Researcher: The target is a TfoX/Sxy family protein from Actinomycetota, possibly a single domain of it: MTAQTPQEALARRIRRVLAGRQTREVSMFGGLSFMVDESLAVAARRDGSLLVRVDPAERDEVMQRPGAGPALMKSGRAMGDGWLAVAPDAVVDDDAVGFWVDVGLAARPQ

The starting binder is a nanobody, numbered sequentially along its chain: EVQLVESGGGVVQPGGSLRLSCVASRITVSLNSMAWYRQTPGNQRDWLATIYRGGIPGYADSVKGRFTVSRDNAKNTVYLQMNSLRPEDTALYYCRDKNNNYWGQGTLVTVSS

The predicted pose of the binder on its target:
Amino acid sequence: MTAQTPQEALARRIRRVLAGRQTREVSMFGGLSFMVDESLAVAARRDGSLLVRVDPAERDEVMQRPGAGPALMKSGRAMGDGWLAVAPDAVVDDDAVGFWVDVGLAARPQ
Amino acid sequence: EVQLVESGGGVVQPGGSLRLSCVASRITVSLNSMAWYRQTPGNQRDWLATIYRGGIPGYADSVKGRFTVSRDNAKNTVYLQMNSLRPEDTALYYCRDKNNNYWGQGTLVTVSS
């Protein structure tokens, strides 16, 4: 039997938290993006980390939470002030995922 | 139509306190990220605090430790408790539903001797 990958486990948690919303999942470059109102809110990365869209004004505050840090491209360069990443061990339960999904939903372009 | 109505602004001396209220209609505050902003003439609105739908607050550094955001779900109301007020806190204060991008009309806070 094939074990569930970290990405698949995280994606399941995200789906539970987003239940009841119209969402669209987009698989790209090994990541699984969760689109709400045609805007990316969060993505499950292959390594089980969570990519989160964030309001730049709130980024420094929410980045102080456990496991949060700069979102990096494969090159190692930061993705900018509208993004953060959350380590896999900080998104293992639905409450933690729920907080970060809410951050992403609140940060979508208006 | 959705309305956010701020109240509780006024004139207060430095070191004083005020509590602002934001009463919402046609949205449920506990299902949305609700935020407070302020604006001085000629400047953009500055983010102050957000209460995320799970009840977790976040604050801008300029107000952390002095301001507290909270909500009363039964009254569909969001609050901003402002303590240790300073003259630089003088501004028009706005409530915002971040998920749906609705803004209130603002309530004026003046901190002066």

Modeller: Every structure and binding effect discussed here is a computed prediction rather than a measurement.

Researcher: Would p.Pro57Leu + p.Lys98Arg make the binder better?

Modeller: Probably, yes; it is predicted to improve on the start and becomes the current lead. In CDR3, Lys98 forms salt bridges with target Asp55 and Glu58. Arginine gives up Asp55, keeps Glu58 and the packing on target Ala106, and adds a backbone hydrogen bond to target Arg108. Leu57 in CDR2, like the proline, only grazes target Glu61.

Nearby, binder Arg96 and Asn99 gain hydrogen bonds involving backbone, to target Ala106 and Arg21 respectively, while binder Thr50 loses its bond to Glu58. A better-anchored CDR3 may explain the gain, though neither change is isolated.

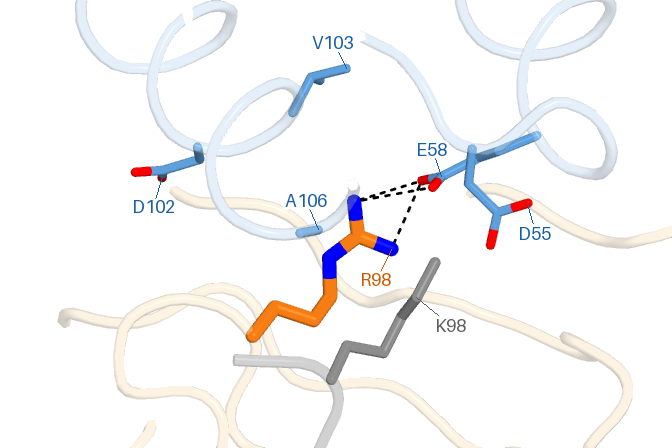
The p.Lys98Arg change near target Asp55, Glu58 and Ala106, with the old side chain gray, the new one orange and target residues blue. The close-ups each come from a single predicted structure, whose polar contacts are dashed; the text counts only contacts that most of the models share.

Researcher: Is p.Arg53Glu + p.Asn99Ser expected to make the binder stickier?

Modeller: No, it is predicted to be far less sticky, with no reliable pose. In the current lead, Arg53 in CDR2 forms a salt bridge with target Asp102, and Asn99 in CDR3 hydrogen-bonds to the same residue. Glutamate would bring a like charge to that acid, and serine may be too short to reach it.

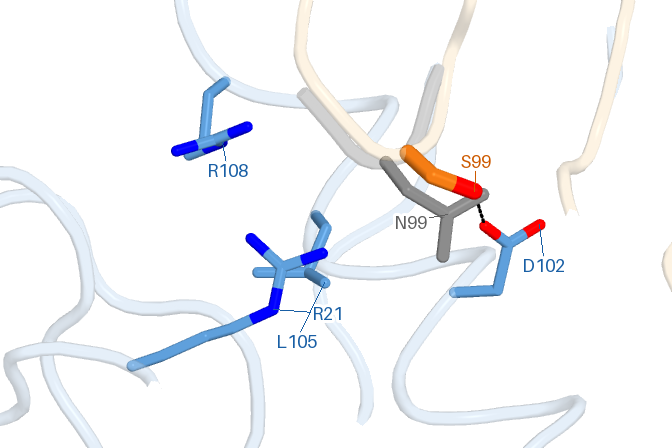
The p.Asn99Ser change near target Arg21, Asp102 and Arg108.

Researcher: I'm curious whether p.Ser33Thr + p.Asn99Ser holds the target more firmly in the predictions.

Modeller: No, far less firmly, and no convincing complex emerges. Ser33 in CDR1 also hydrogen-bonds to target Asp102. Threonine keeps the hydroxyl, but its extra methyl might crowd the site. Ser99 recurs here, so either change could be responsible.

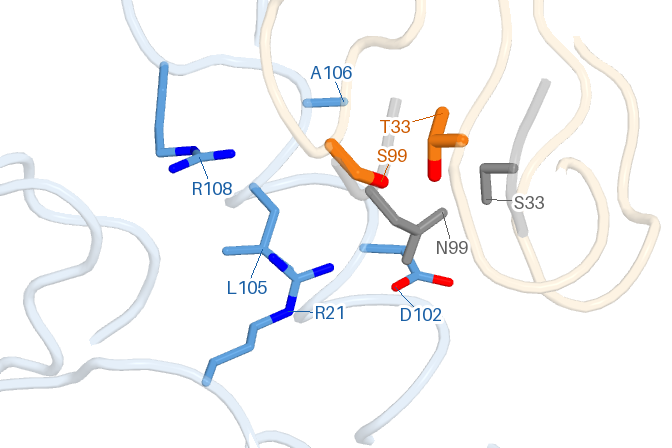
The p.Ser33Thr and p.Asn99Ser changes near target Arg21, Asp102 and Arg108.

Researcher: Would p.Ser33Thr + p.Tyr52Arg improve the binder?

Modeller: Probably not; the prediction is far worse, with the binder's placement uncertain. Tyr52 in CDR2 hydrogen-bonds to target Glu58 and rests against target Phe99. Arginine could pair with the acid but lacks the aromatic ring that suits Phe99. Thr33 may also disturb the bond to target Asp102.

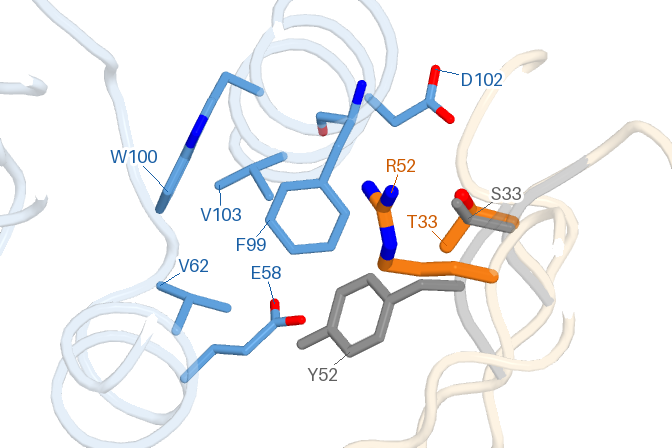
The p.Ser33Thr and p.Tyr52Arg changes, overlaid on the current lead's pose, near target Glu58, Phe99 and Asp102.

Researcher: Is p.Arg53Tyr + p.Ile56Leu likely to be stickier?

Modeller: No, predicted binding is much weaker and has no dependable pose. Tyrosine replaces Arg53's charge beside target Asp102 with a bulky ring. Ile56 in CDR2 lies against target Phe99, and leucine is similarly hydrophobic but branches differently. Either could spoil the fit.

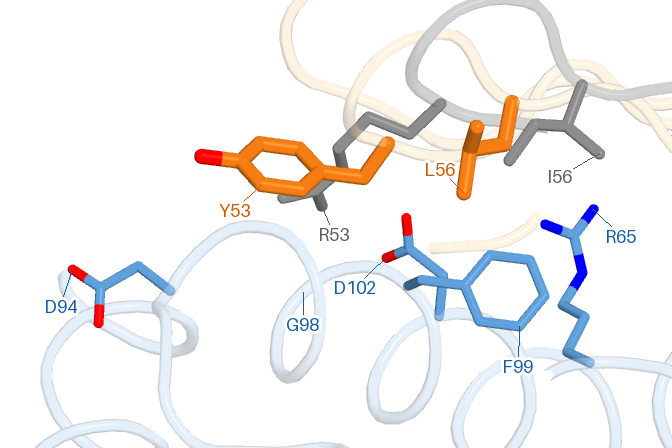
The p.Arg53Tyr and p.Ile56Leu changes near target Gly98, Phe99 and Asp102.

Researcher: Does p.Tyr52Leu + p.Ile56Asp give a firmer modelled hold?

Modeller: No, a far looser one, with no trustworthy arrangement. Both original side chains contact target Phe99. Leucine cannot make Tyr52's hydrogen bond to target Glu58, and aspartate makes position 56 small and charged. Their separate effects are unknown.

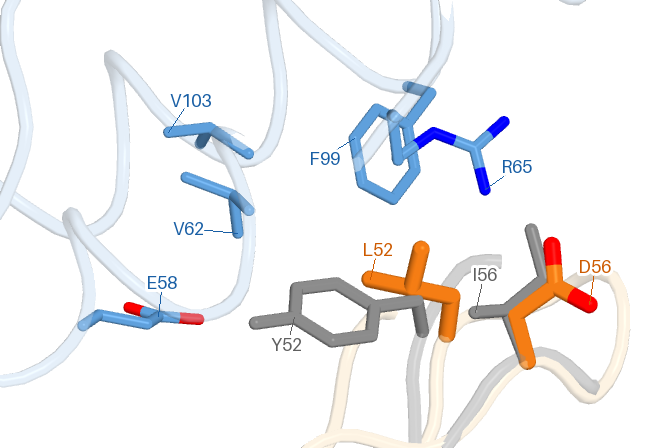
The p.Tyr52Leu and p.Ile56Asp changes, overlaid on the current lead's pose, near target Glu58, Arg65 and Phe99.

Researcher: Would p.Arg96Phe + p.Arg98Lys make a better binder?

Modeller: Probably not; it looks far worse, and the predicted pose is unreliable. Both CDR3 arginines sit against target Ala106. Phenylalanine cannot replace Arg96's hydrogen bond to that residue's backbone. Lys98 keeps the charge and gives a defined interface in the starting design, so I suspect Phe96 more.

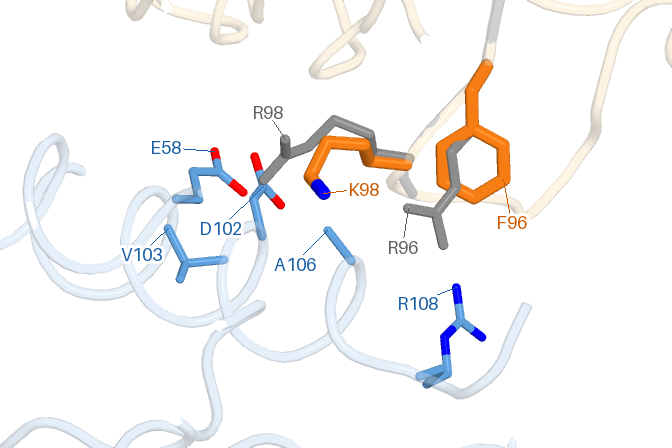
The p.Arg96Phe and p.Arg98Lys changes, overlaid on the current lead's pose, near target Glu58, Ala106 and Arg108.

Researcher: Should we expect p.Tyr52Lys + p.Arg98Glu to be stickier?

Modeller: No, it is computed to be far less sticky, without a settled position. Tyr52 and Arg98 both engage target Glu58. Lysine removes the ring that meets target Phe99, while glutamate at 98 would turn a salt bridge into repulsion.

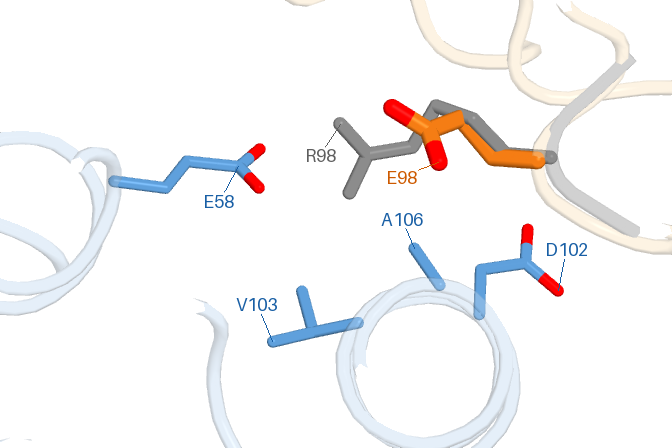
The p.Arg98Glu change, overlaid on the current lead's pose, near target Glu58, Asp102 and Ala106.

Researcher: I'd like to know whether p.Arg53Ala + p.Arg98Gly tightens the predicted grip.

Modeller: No, it loosens it greatly, leaving no credible pose. The mutant removes Arg53's salt bridge to target Asp102 and Arg98's to target Glu58, along with the side chains' packing. Losing both positive charges opposite an acidic surface is a plausible cause.

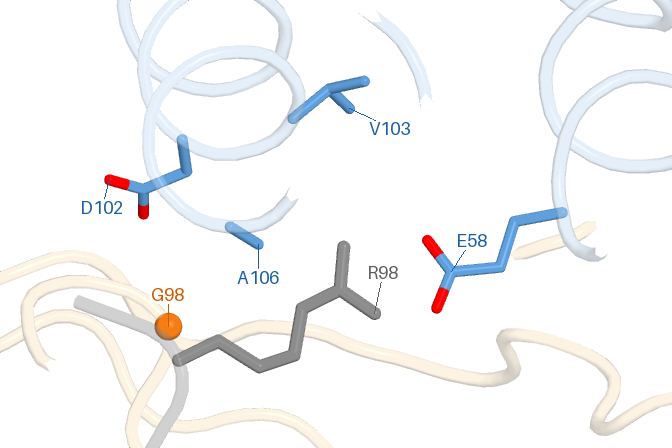
The p.Arg98Gly change near target Glu58, Asp102 and Ala106.

Researcher: Would p.Ile56Val + p.Asn100Arg be an improvement?

Modeller: Probably not; the prediction is far worse and gives no clear docking. Valine shortens the side chain that meets target Phe99. Asn100 in CDR3 only brushes target Arg21 and Arg108, but an arginine there could be repelled by both.

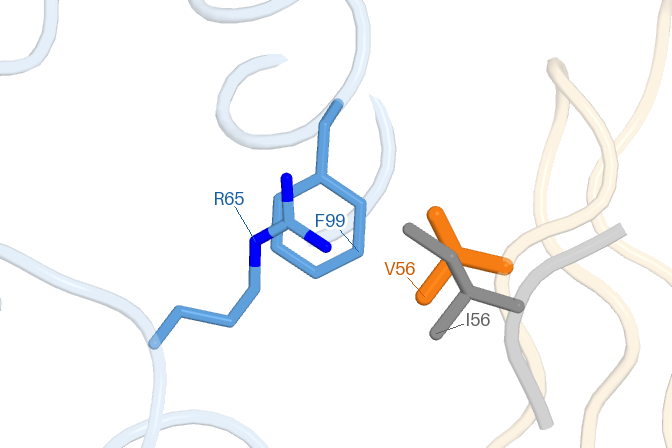
The p.Ile56Val change near target Arg65 and Phe99.

Researcher: Is p.Ser33Asn + p.Tyr59Asn predicted to add stickiness?

Modeller: No, it is expected to lose a great deal, and its pose is doubtful. Asparagine may be too large to reproduce Ser33's hydrogen bond to target Asp102. Tyr59 in CDR2 hardly reaches target Glu61, so its contacts explain little.

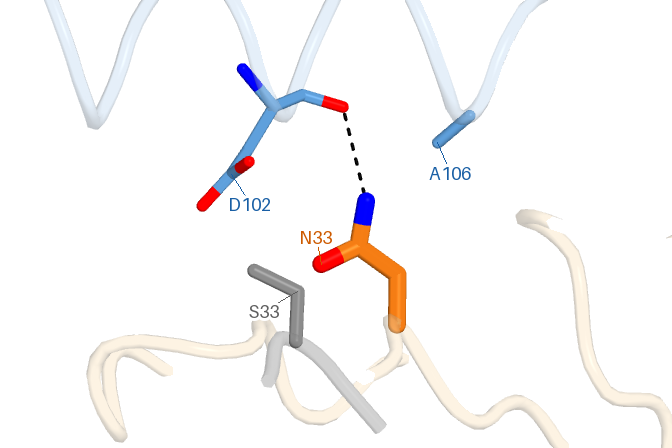
The p.Ser33Asn change near target Asp102 and Ala106.

Researcher: Is the target held more firmly with p.Ile56Leu + p.Asn101Arg?

Modeller: No, far less firmly in the prediction, with no well-defined complex. Asn101 in CDR3 skims target Arg108 and Pro109, so arginine would put like charges close together. Leu56 again alters the side chain beside target Phe99, and the blame cannot be divided.

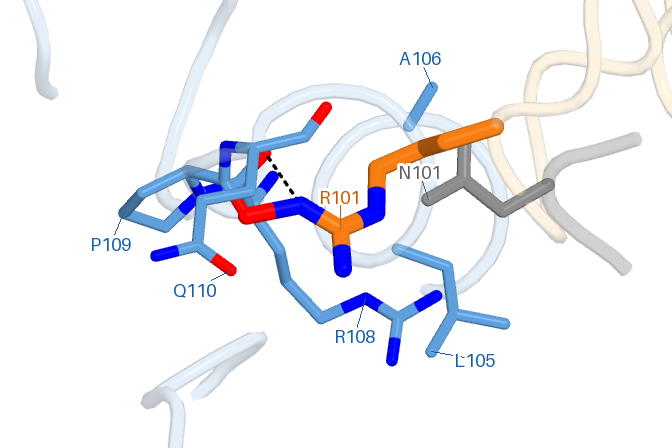
The p.Asn101Arg change near target Arg108, Pro109 and Gln110.

Researcher: Would p.Arg53Thr + p.Ile56Thr make the binder better?

Modeller: Probably, yes; it is predicted to be better and becomes the current lead. Thr56 trades packing on target Phe99 for a hydrogen bond to target Arg65. Thr53 makes no lasting contact, but binder Arg98 now forms a salt bridge with target Asp102, perhaps compensating for Arg53. That arginine is therefore dispensable in this combination.

Framework Arg45 also gains a backbone hydrogen bond to target Gln110, while binder Trp103 loses contact there and binder Arg96 comes near the like charge of target Arg108. Neither threonine can be credited alone.

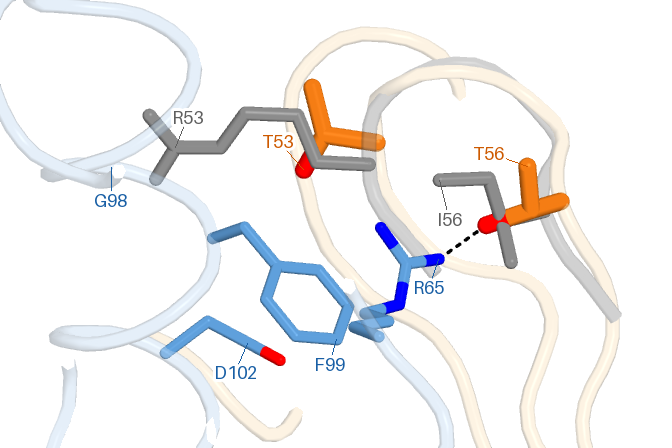
The p.Arg53Thr and p.Ile56Thr changes near target Arg65, Phe99 and Asp102.

Researcher: Is p.Leu57Trp + p.Arg96Lys likely to be stickier?

Modeller: No, far less sticky by prediction, with no secure pose. Lysine keeps the charge but may not reproduce Arg96's hydrogen bond and packing at target Ala106. Leu57 scarcely meets target Glu61, and the much larger tryptophan might disturb CDR2.

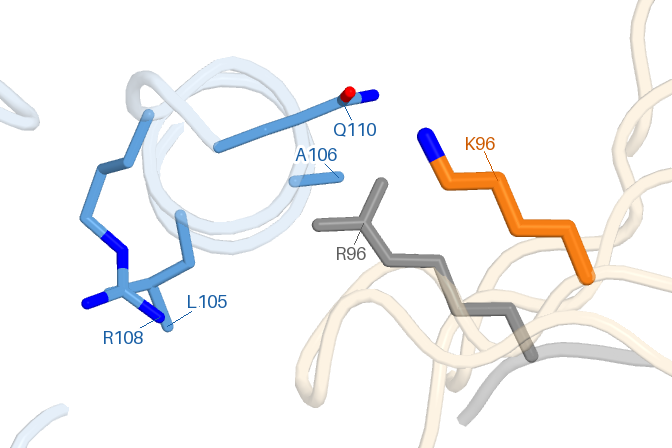
The p.Arg96Lys change near target Ala106 and Arg108.

Researcher: I'm curious whether p.Val29Ile + p.Asn99Gly gives a firmer computed hold.

Modeller: Yes, firmer, and this mutant becomes the current lead. Position 29 in CDR1 has no persistent target contact with either residue. Gly99 loses asparagine's side-chain hydrogen bond to target Arg21 but keeps the backbone bonds to target Arg21 and Arg108. Binder Tyr52 gains packing against target Val62.

Glycine may allow a backbone shape that serine does not, which would fit the Ser99 mutants better than a lost side-chain bond does. Each has a second change, so this remains an inference.

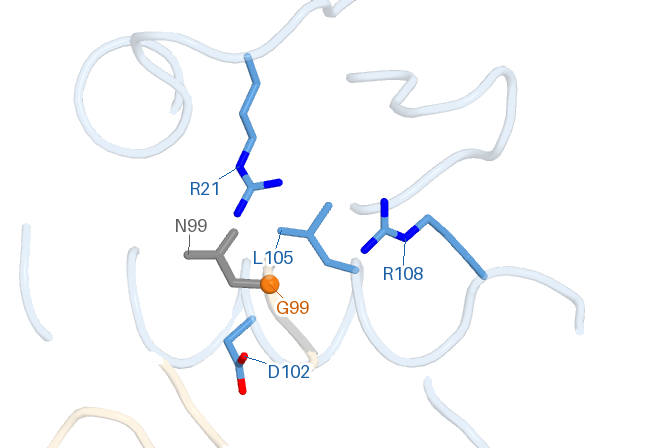
The p.Asn99Gly change near target Arg21, Asp102 and Arg108.

Researcher: Would p.Leu31Gly + p.Thr56Asp improve the binder?

Modeller: Probably, yes; it is predicted to be better, and both changes are kept. Asp56 replaces threonine's hydrogen bond to target Arg65 with a salt bridge and packs against it. Position 31 in CDR1 has no regular target contact before or after. The charge pairing is the likelier explanation, though it is not isolated. Asp56 also appears in the much weaker Leu52 mutant, so that result may reflect the loss of Tyr52 or the different surrounding residues.

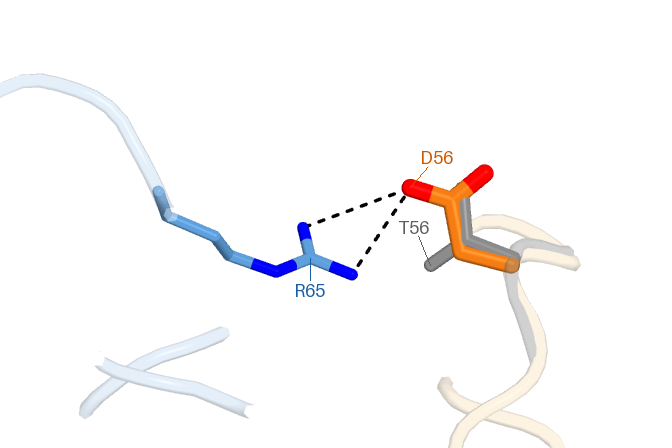
The p.Thr56Asp change beside target Arg65.

Researcher: Which design comes out best overall?

Modeller: The current lead, which carries p.Val29Ile + p.Leu31Gly + p.Arg53Thr + p.Ile56Asp + p.Pro57Leu + p.Lys98Arg + p.Asn99Gly. It is predicted to be far better than the start, with a confidently modelled interface.

Its sequence is: EVQLVESGGGVVQPGGSLRLSCVASRITISGNSMAWYRQTPGNQRDWLATIYTGGDLGYADSVKGRFTVSRDNAKNTVYLQMNSLRPEDTALYYCRDRGNNYWGQGTLVTVSS

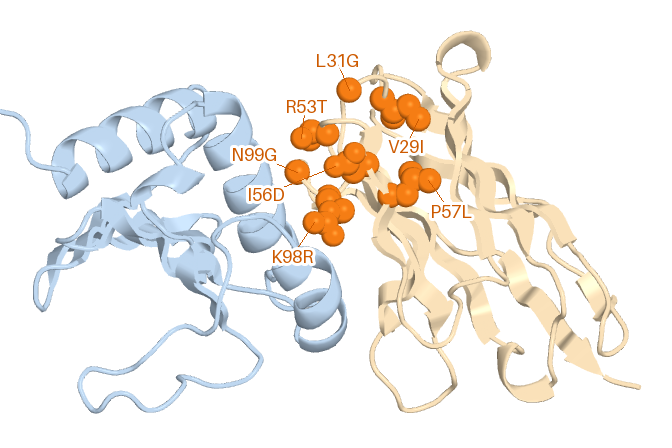
The whole final complex, with the target pale blue, the binder pale orange and side chains that differ from the start as orange spheres.

Researcher: What does this target want from a binder?

Modeller: The predictions favor matching its acidic helical surface and the basic residues around it. At the center, binder Arg98 pairs with target Glu58 and Asp102, and the small hydroxyl side chain of binder Ser33 bonds to Asp102. Binder Tyr52 supplies a hydrogen bond to Glu58 and a ring against target Val62 and Phe99. Binder Arg96 holds the backbone of target Ala106.

Around these, the predictions favor aspartate at binder 56 facing target Arg65, and glycine at binder 99, whose backbone meets target Arg21 and Arg108. The framework contributes too: Trp47 packs against target Ala57, Glu58 and Glu61, Lys64 pairs with Glu61, and Arg45 bonds to target Gln110.

They disfavor mutants that replace binder Ser33, Tyr52 or Arg96, remove the positive charge at 98, put serine at 99, or add arginine at 100 or 101 near the target's own arginines. Because every mutant combines two changes, these preferences are inferred from pairs.